Designing a minibinder against a LAGLIDADG homing endonuclease domain

A tryptophan stands out on one helix of this target, a homing endonuclease LAGLIDADG domain-containing protein from Micromonosporaceae. The site around it combines hydrophobic helical surface with charged side chains and neighboring loops. Our binder has 66 residues and four helices. Every structure and binding outcome here is computed, not measured.

Target: MQSYGVHWPCLLPQHGPGKKHERPIVLTDWQREIVAAHPGDFVRGLFHSDGCRVANRVTVRGRAYVYPRYMFSNESADIMGLCQWALDLLGVSWRMNRRNSLSVARREAVAALDRHVGPKS

Starting binder: LAFLLSMLKSITSPGELAAAIVYFQQYKNENEDEDEDEELYREVKREIARLLSRFNPEAVPDFLAQ

Computed backbone of the complex, before any changes:
Amino acid sequence: MQSYGVHWPCLLPQHGPGKKHERPIVLTDWQREIVAAHPGDFVRGLFHSDGCRVANRVTVRGRAYVYPRYMFSNESADIMGLCQWALDLLGVSWRMNRRNSLSVARREAVAALDRHVGPKS
Amino acid sequence: LAFLLSMLKSITSPGELAAAIVYFQQYKNENEDEDEDEELYREVKREIARLLSRFNPEAVPDFLAQ
């Protein structure tokens, strides 16, 4: 496959006009129980929808290193918080790049996400 | 909503379904008074309920009431 797919997997959900205020997204007790019992599958669902796996290329003294990272983008602070919560349950380190963009870049964290999310094309 | 249908077709676990339900809630919040595709919206809700009846049938009435 000719890969220009960095844009496809990382494509942020494209909305029309931005929302002024979003209603809270609050999980009910049974929803929270499902996520707590299946945090890896929950994260898989989030990342397959709004996430992507990209290669970060670094050259040091003429040697090329490729470090994969995951990114998750969503305009909802509540969904972002759910993603953070589930990643915490999995013990996966994450960082916010922007207010609407989260990344997982530590080697062990990426490896852990690979086990749950996996490359899917 | 097309993402949700595609997501629902590949769901194999309750955790993945929980993610789909979160996105369904986001769609409702973002589109409750702008663009409504009633046919697609109802199809997505039906598919969620179908999967939920397999995984957590006791939760189906609560989901449908939302």
């Amino acid at each position: 496959m000719q890969s220009y797919g960095v844009h496809w997997p990382c494509l942020l959900p494209q909305h029309g006009p931005g929302k002024k205020h979003e209603r809270p997204i609050v999980l009910t007790d049974w929803q929270r129980e499902i996520v707590a019992a299946h945090p890896g599958d929950f994260v898989r669902g989030l990342f397959h929808s709004d996430g992507c796996r990209v290669a970060n290329r670094v050259t040091v003294r003429g040697r090329a290193y490729v470090y994969p990272r995951y990114m998750f983008s969503n305009e909802s602070a509540d969904i972002m918080g759910l993603c953070q919560w589930a990643l915490d349950l999995l013990g996966v380190s994450w960082r916010m790049n922007r207010r609407n963009s989260l990344s997982v870049a530590r080697r062990e964290a990426v490896a852990a996400l690979d086990r749950h999310v996996g490359p899917k094309s | 909503l097309a993402f949700l249908l595609s997501m629902l077709k590949s769901i194999t676990s309750p955790g993945e379904l929980a993610a789909a339900i979160v996105y369904f809630q986001q769609y409702k919040n973002e589109n409750e008074d702008e663009d409504e595709d009633e046919e697609l919206y109802r199809e997505v809700k039906r598919e969620i309920a179908r999967l939920l009846s397999r995984f957590n049938p006791e939760a189906v009435p609560d989901f449908l009431a939302q």

At the start, the binder's second helix runs across most of the site, while its third and fourth meet the tryptophan, target W30. Mutations always refer to the binder. Each variant is made from the incumbent, the best design so far, and compared with it.

What happens with A18M, N56R, A59M and P61K together?

Prediction: The set is expected to strengthen binding. On the second helix, A18 touches only target F42, whereas the longer methionine also reaches target Q31, I34 and V35. R56 and M59 keep their predecessors' partners, target I34 and W30, and K61 has no steady contact. Better filling of a hydrophobic patch by M18 is a plausible reason, though no mutation is tested alone. All four carry forward.

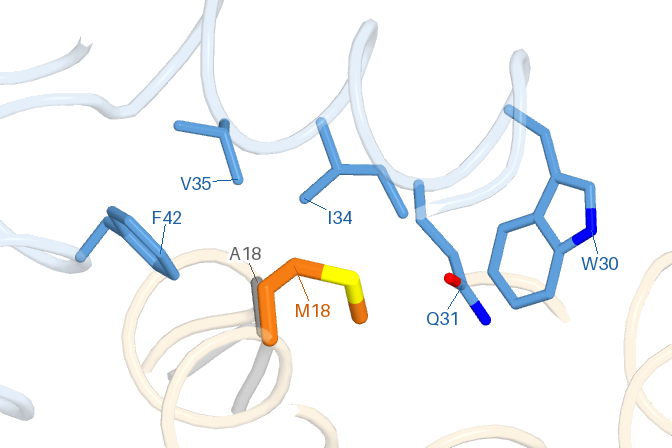
A18M near target W30, Q31, I34, V35 and F42, with the old side chain gray, the new one orange and target residues blue. Only one of the repeated predictions is pictured each time, with dashes for its possible hydrogen bonds; only those that persist from model to model count as bonds in the text.

How does the new incumbent take P14L, E32V, R56L and Q66H?

Prediction: This variant is expected to be a much weaker binder. P14 rests against target I34 and H38 at the start of the second helix, but leucine only grazes I34. V32 and H66 give up faint contacts, while L56 adds target W30. Losing the proline's fit may contribute.

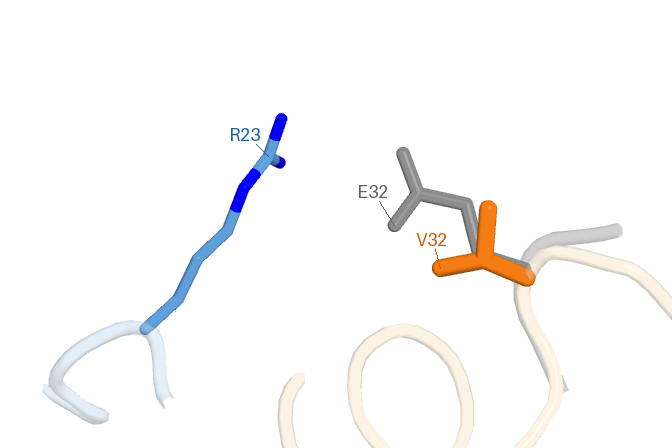
E32V beside target R23.

What about Q26L, N29D, M59F and F63N?

Prediction: The combination underperforms badly in silico. L26 keeps target I25 but loses target I79 and the glutamine's hydrogen bond to target N74. D29 trades a hydrogen bond to the backbone of target R23 for a salt bridge with that residue. F59 adds target I34, but N63 leaves target W30, and binder D62 loses its hydrogen bond to that ring. The gains apparently cannot cover the losses.

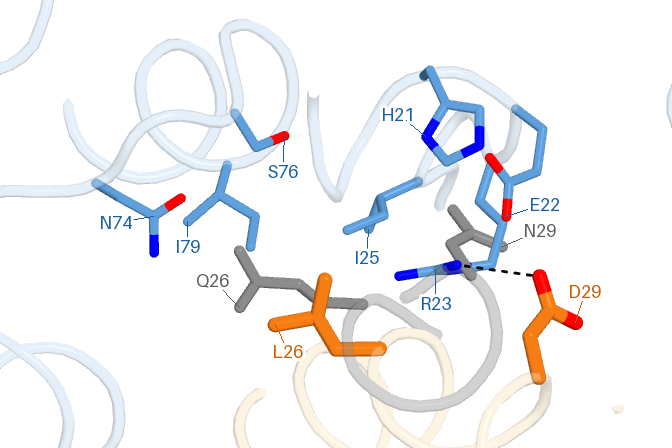
Q26L and N29D near target R23, I25, N74 and I79.

Where do I11L, P14L, R56M and M59A lead?

Prediction: They are inferior by the score, and by a wide margin. L14 holds target I34 but lets go of target H38. M56 and A59 keep their partners, though alanine offers target W30 much less surface, and position 11 stays off the interface. A second setback involving P14L casts suspicion on it without isolating it.

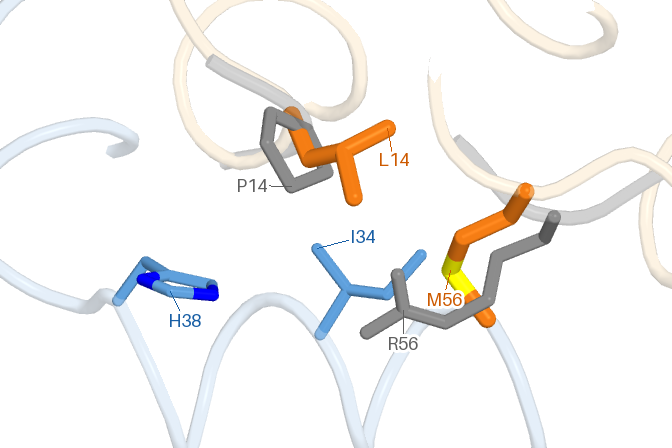
P14L and R56M with target I34 and H38.

What comes of M18L, Y23F, E32P and R56F?

Prediction: Binding is predicted to weaken sharply. L18 keeps the methionine's partners, but F23 lacks the tyrosine hydroxyl and loses hydrogen bonds to target D50 and the backbone of target L46. The pose shifts: P32 meets target K20 and F56 gains target W30, while binder P14 loses both its contacts. Leaving the aspartate without a polar partner could be part of the cost.

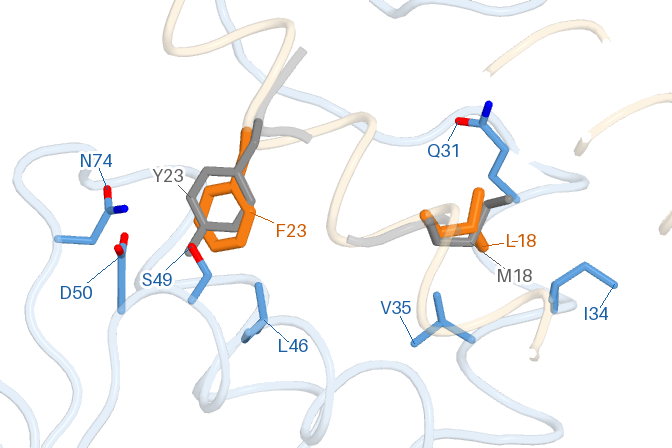
Y23F and M18L near target I34, V35, L46 and D50, with the old binder laid onto the new pose.

What does L52F do on its own?

Prediction: It underperforms in silico. Either side chain on the third helix touches target W30, but with phenylalanine, binder D62 loses its hydrogen bond to that residue and binder P14 leaves target I34 and H38. The larger ring seems to disturb how the binder sits.

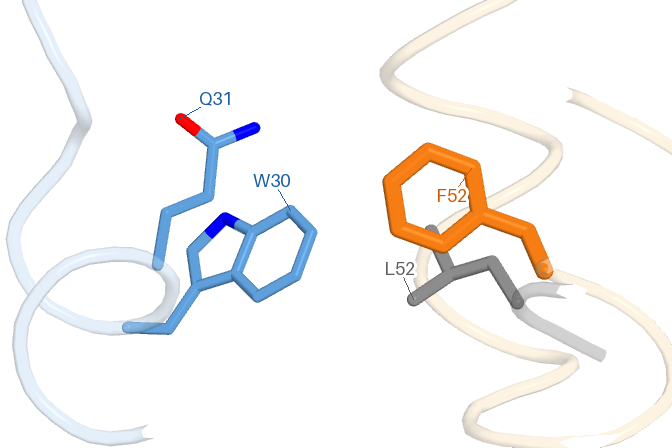
L52F beside target W30 and Q31.

How do E16G, Q25L, E30K and F63V fare?

Prediction: Expect a far weaker binder. Glycine removes the salt bridge from E16 to target R44, and is also a poor helix former. L25 still touches target I25 but cannot make the glutamine's hydrogen bond to the backbone of target V26. V63 stays against target W30. K30 gains a salt bridge with target E75, which does not rescue the set.

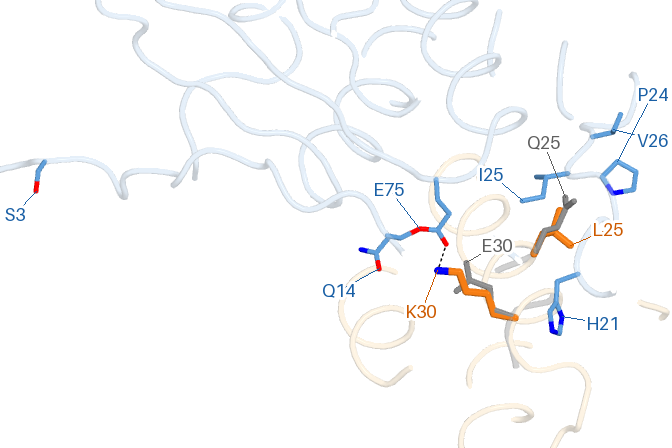
Q25L and E30K near target I25, V26 and E75.

And M7L, G15S, E16G and M59A?

Prediction: These are predicted to weaken binding. S15 adds hydrogen bonds to the backbone of target H38 and F42, but the bridge to target R44 disappears with E16. L7 only brushes target G45 and S49, and A59 puts a smaller side chain against target W30. The lost charge pair and reduced packing may outweigh the new bonds.

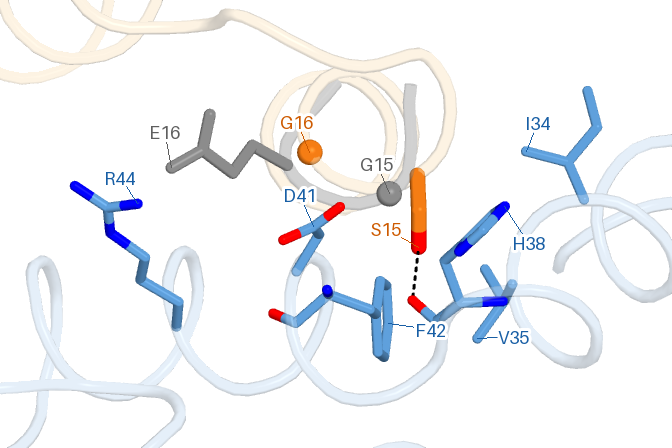
G15S and E16G near target H38, D41, F42 and R44.

What is the effect of G15L, V22L, N29E and E30Q?

Prediction: The variant is greatly inferior by the score, and the model cannot place it reliably. In the incumbent, G15 lies close to the target and V22 nestles among target L27, F42, I79 and L82. Leucine might crowd either spot, but without a trustworthy pose that remains a guess.

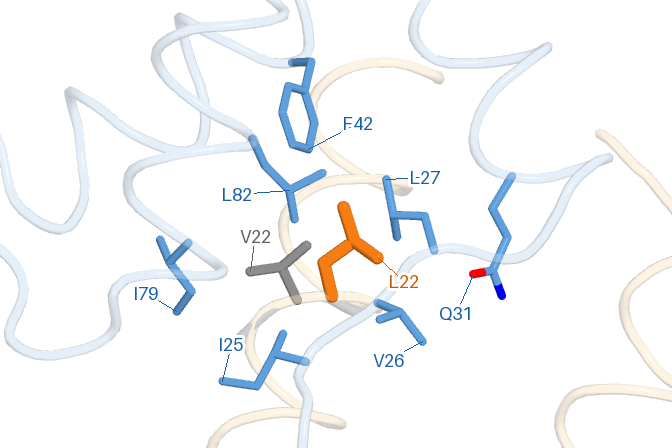
V22L near target L27, F42, I79 and L82, with the variant laid onto the earlier design's pose.

What follows from K9R, Y23K, A49S and R50K?

Prediction: This variant outperforms the incumbent in silico. Only position 23 makes steady target contact. Lysine gives up the tyrosine's hold on target L46, stays against target S49 and D50, and turns the hydrogen bond with D50 into a salt bridge. Alongside the Y23F variant, this suggests that the aspartate favors a polar, ideally positive, partner, although the other mutations could contribute. All four are kept.

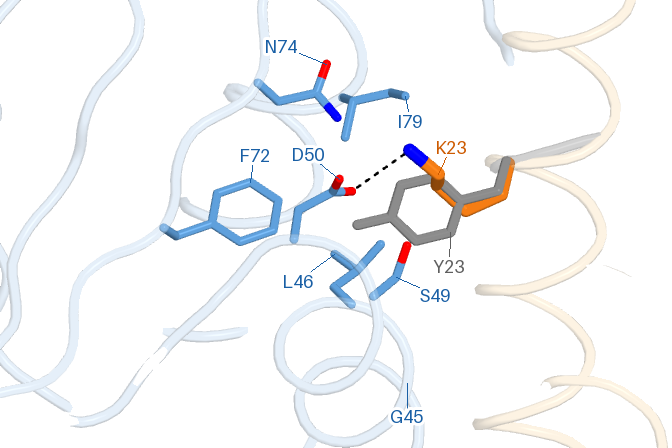
Y23K near target L46, S49 and D50.

How does this incumbent respond to S13R, I21T, Q25W and Q26M?

Prediction: A large loss of binding strength is expected. R13, W25 and M26 keep their neighbors but shed hydrogen bonds to target D41, the backbone of target V26, and target N74, respectively. T21 loses light contact with target L27 and Q31. Extra bulk appears to be a poor substitute for well-placed polar groups.

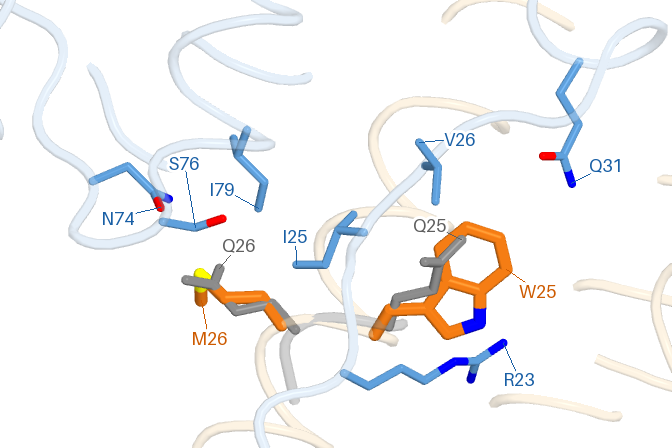
Q26M and Q25W near target I25, V26, N74 and I79.

Does A2S make a difference?

Prediction: Binding is expected to stay about the same. Neither residue, near the start of the first helix, has a steady target contact. The incumbent keeps its alanine.

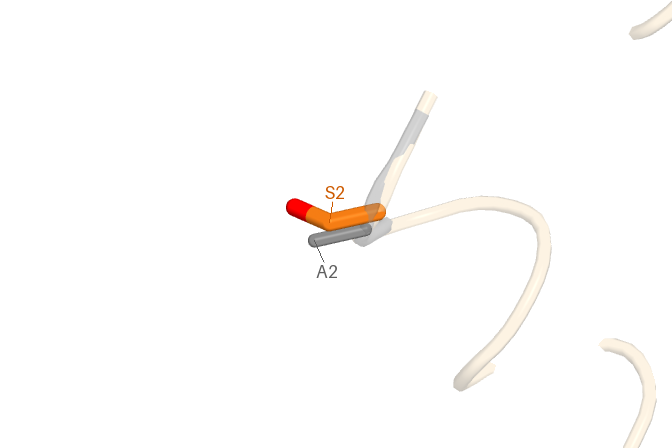
A2S, with no target residue close enough to draw.

What about M7F, further along that helix?

Prediction: It roughly ties by the score. Phenylalanine keeps target G45 and adds target H48, while binder K23 loses its packing against target S49 and D50. The changes may cancel, and M7 stays.

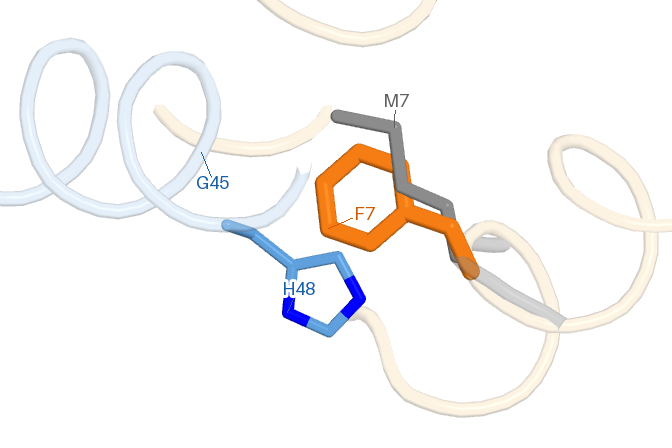
M7F beside target G45 and H48.

What happens with S13R, M18R, K23N and L52R?

Prediction: The set underperforms severely in silico, with no dependable pose. Arginines replace M18 and L52, which face largely hydrophobic surface, and S13, which hydrogen bonds to target D41. N23 removes the charge that paired with target D50. Burying arginine is probably costly, but the blame cannot be divided.

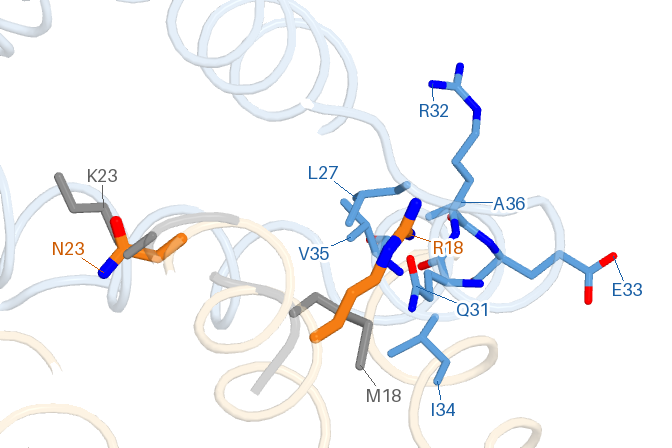
M18R and K23N, with target Q31, I34 and V35 drawn and the variant laid onto the earlier design's pose.

Does L40E, on the third helix, change anything?

Prediction: It is predicted to strengthen binding, and carries forward. Neither side chain has a steady target contact, and the only interface change is that binder N29 packs less against target R23. The contacts do not explain the gain.

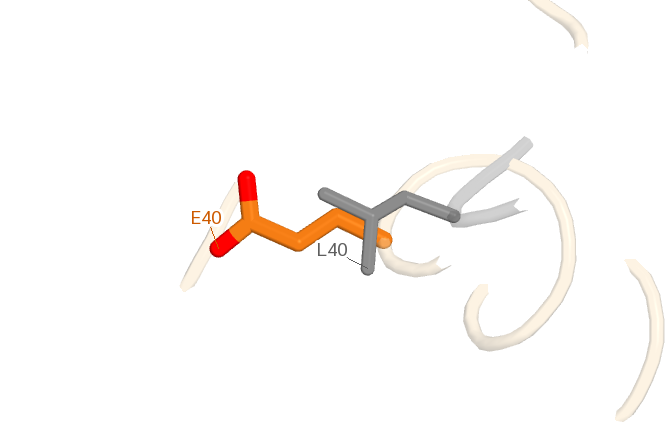
L40E, with no target residue close enough to draw.

How does N31E, in the loop after the second helix, compare?

Prediction: The variant is inferior by the score. Neither residue engages the target steadily. Binder P14 loses touch with target H38, but why this mutation should cause that is unclear.

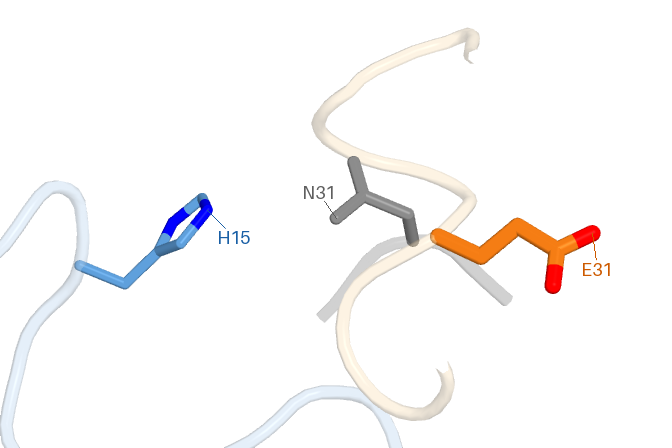
N31E near target H15.

What does F63L do on the fourth helix?

Prediction: It is expected to give a weaker binder. F63 only skims target W30 in the incumbent, and leucine makes no steady contact. Binder D62 also loses its hydrogen bond to that tryptophan, and binder P14 leaves target I34 and H38. The phenylalanine may help position its neighbors.

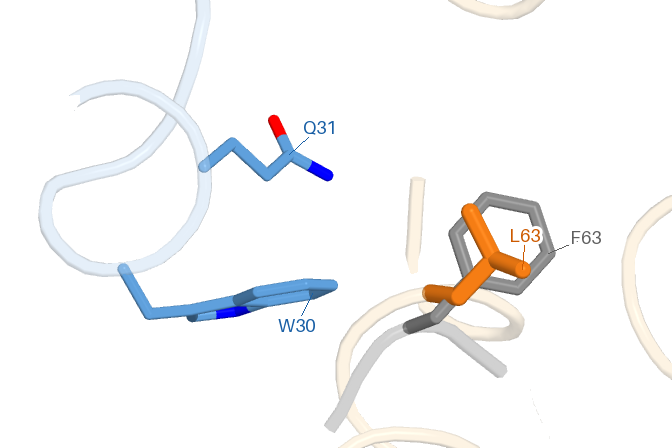
F63L near target W30 and Q31.

How about E16N, Q25M, E32T and F63D?

Prediction: Together they are predicted to weaken binding greatly. N16 hydrogen bonds to the backbone of target D41 but gives up the salt bridge with target R44. M25 loses the bond to the backbone of target V26, and T32 drops faint loop contacts. D63 still grazes target W30, but binder D62 no longer bonds to it. These polar losses echo earlier setbacks and probably add up.

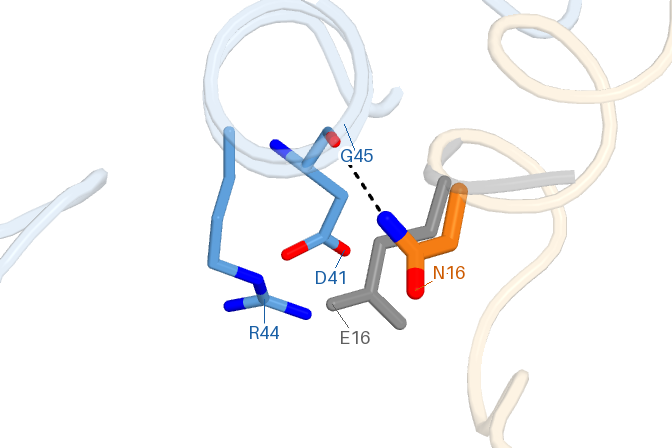
E16N near target D41, R44 and G45.

The best design overall is the L40E variant, which carries K9R, A18M, Y23K, L40E, A49S, R50K, N56R, A59M and P61K. It is far superior to the start by the score, and its interface is modeled with confidence.

Final binder: LAFLLSMLRSITSPGELMAAIVKFQQYKNENEDEDEDEEEYREVKREISKLLSRFRPEMVKDFLAQ

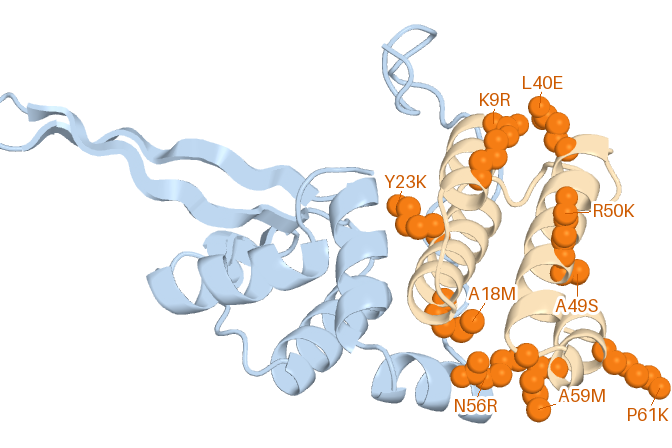
The final complex, with the target pale blue, the binder pale orange and side chains that differ from the start as orange spheres.

So what does this target want? The predictions favor a hydrophobic center on the binder's second helix: a long, flexible M18 against target Q31, I34, V35 and F42, a small A19 over target F42, G45 and L46, and a compact V22 by target I25, L27 and I79. Proline suits position 14, whose contacts with target I34 and H38 fade in many losing variants.

Around that center, they favor matched polar partners: an acid at binder position 16 for target R44, a lysine at 23 for target D50, a serine at 13 for target D41, and glutamines at 25 and 26 for the target's V26 backbone and N74. These preferences come from grouped mutations, so each is tentative.

At target W30, the modeled preference is for binder L52 and M59 against the ring, D62 hydrogen bonded to it and F63 nearby. Single mutations argue against phenylalanine at 52, leucine at 63 and, away from the interface, glutamate at 31, while supporting glutamate at 40. More broadly, the predictions discourage putting arginine on the hydrophobic face or trading established hydrogen bonds for bulk.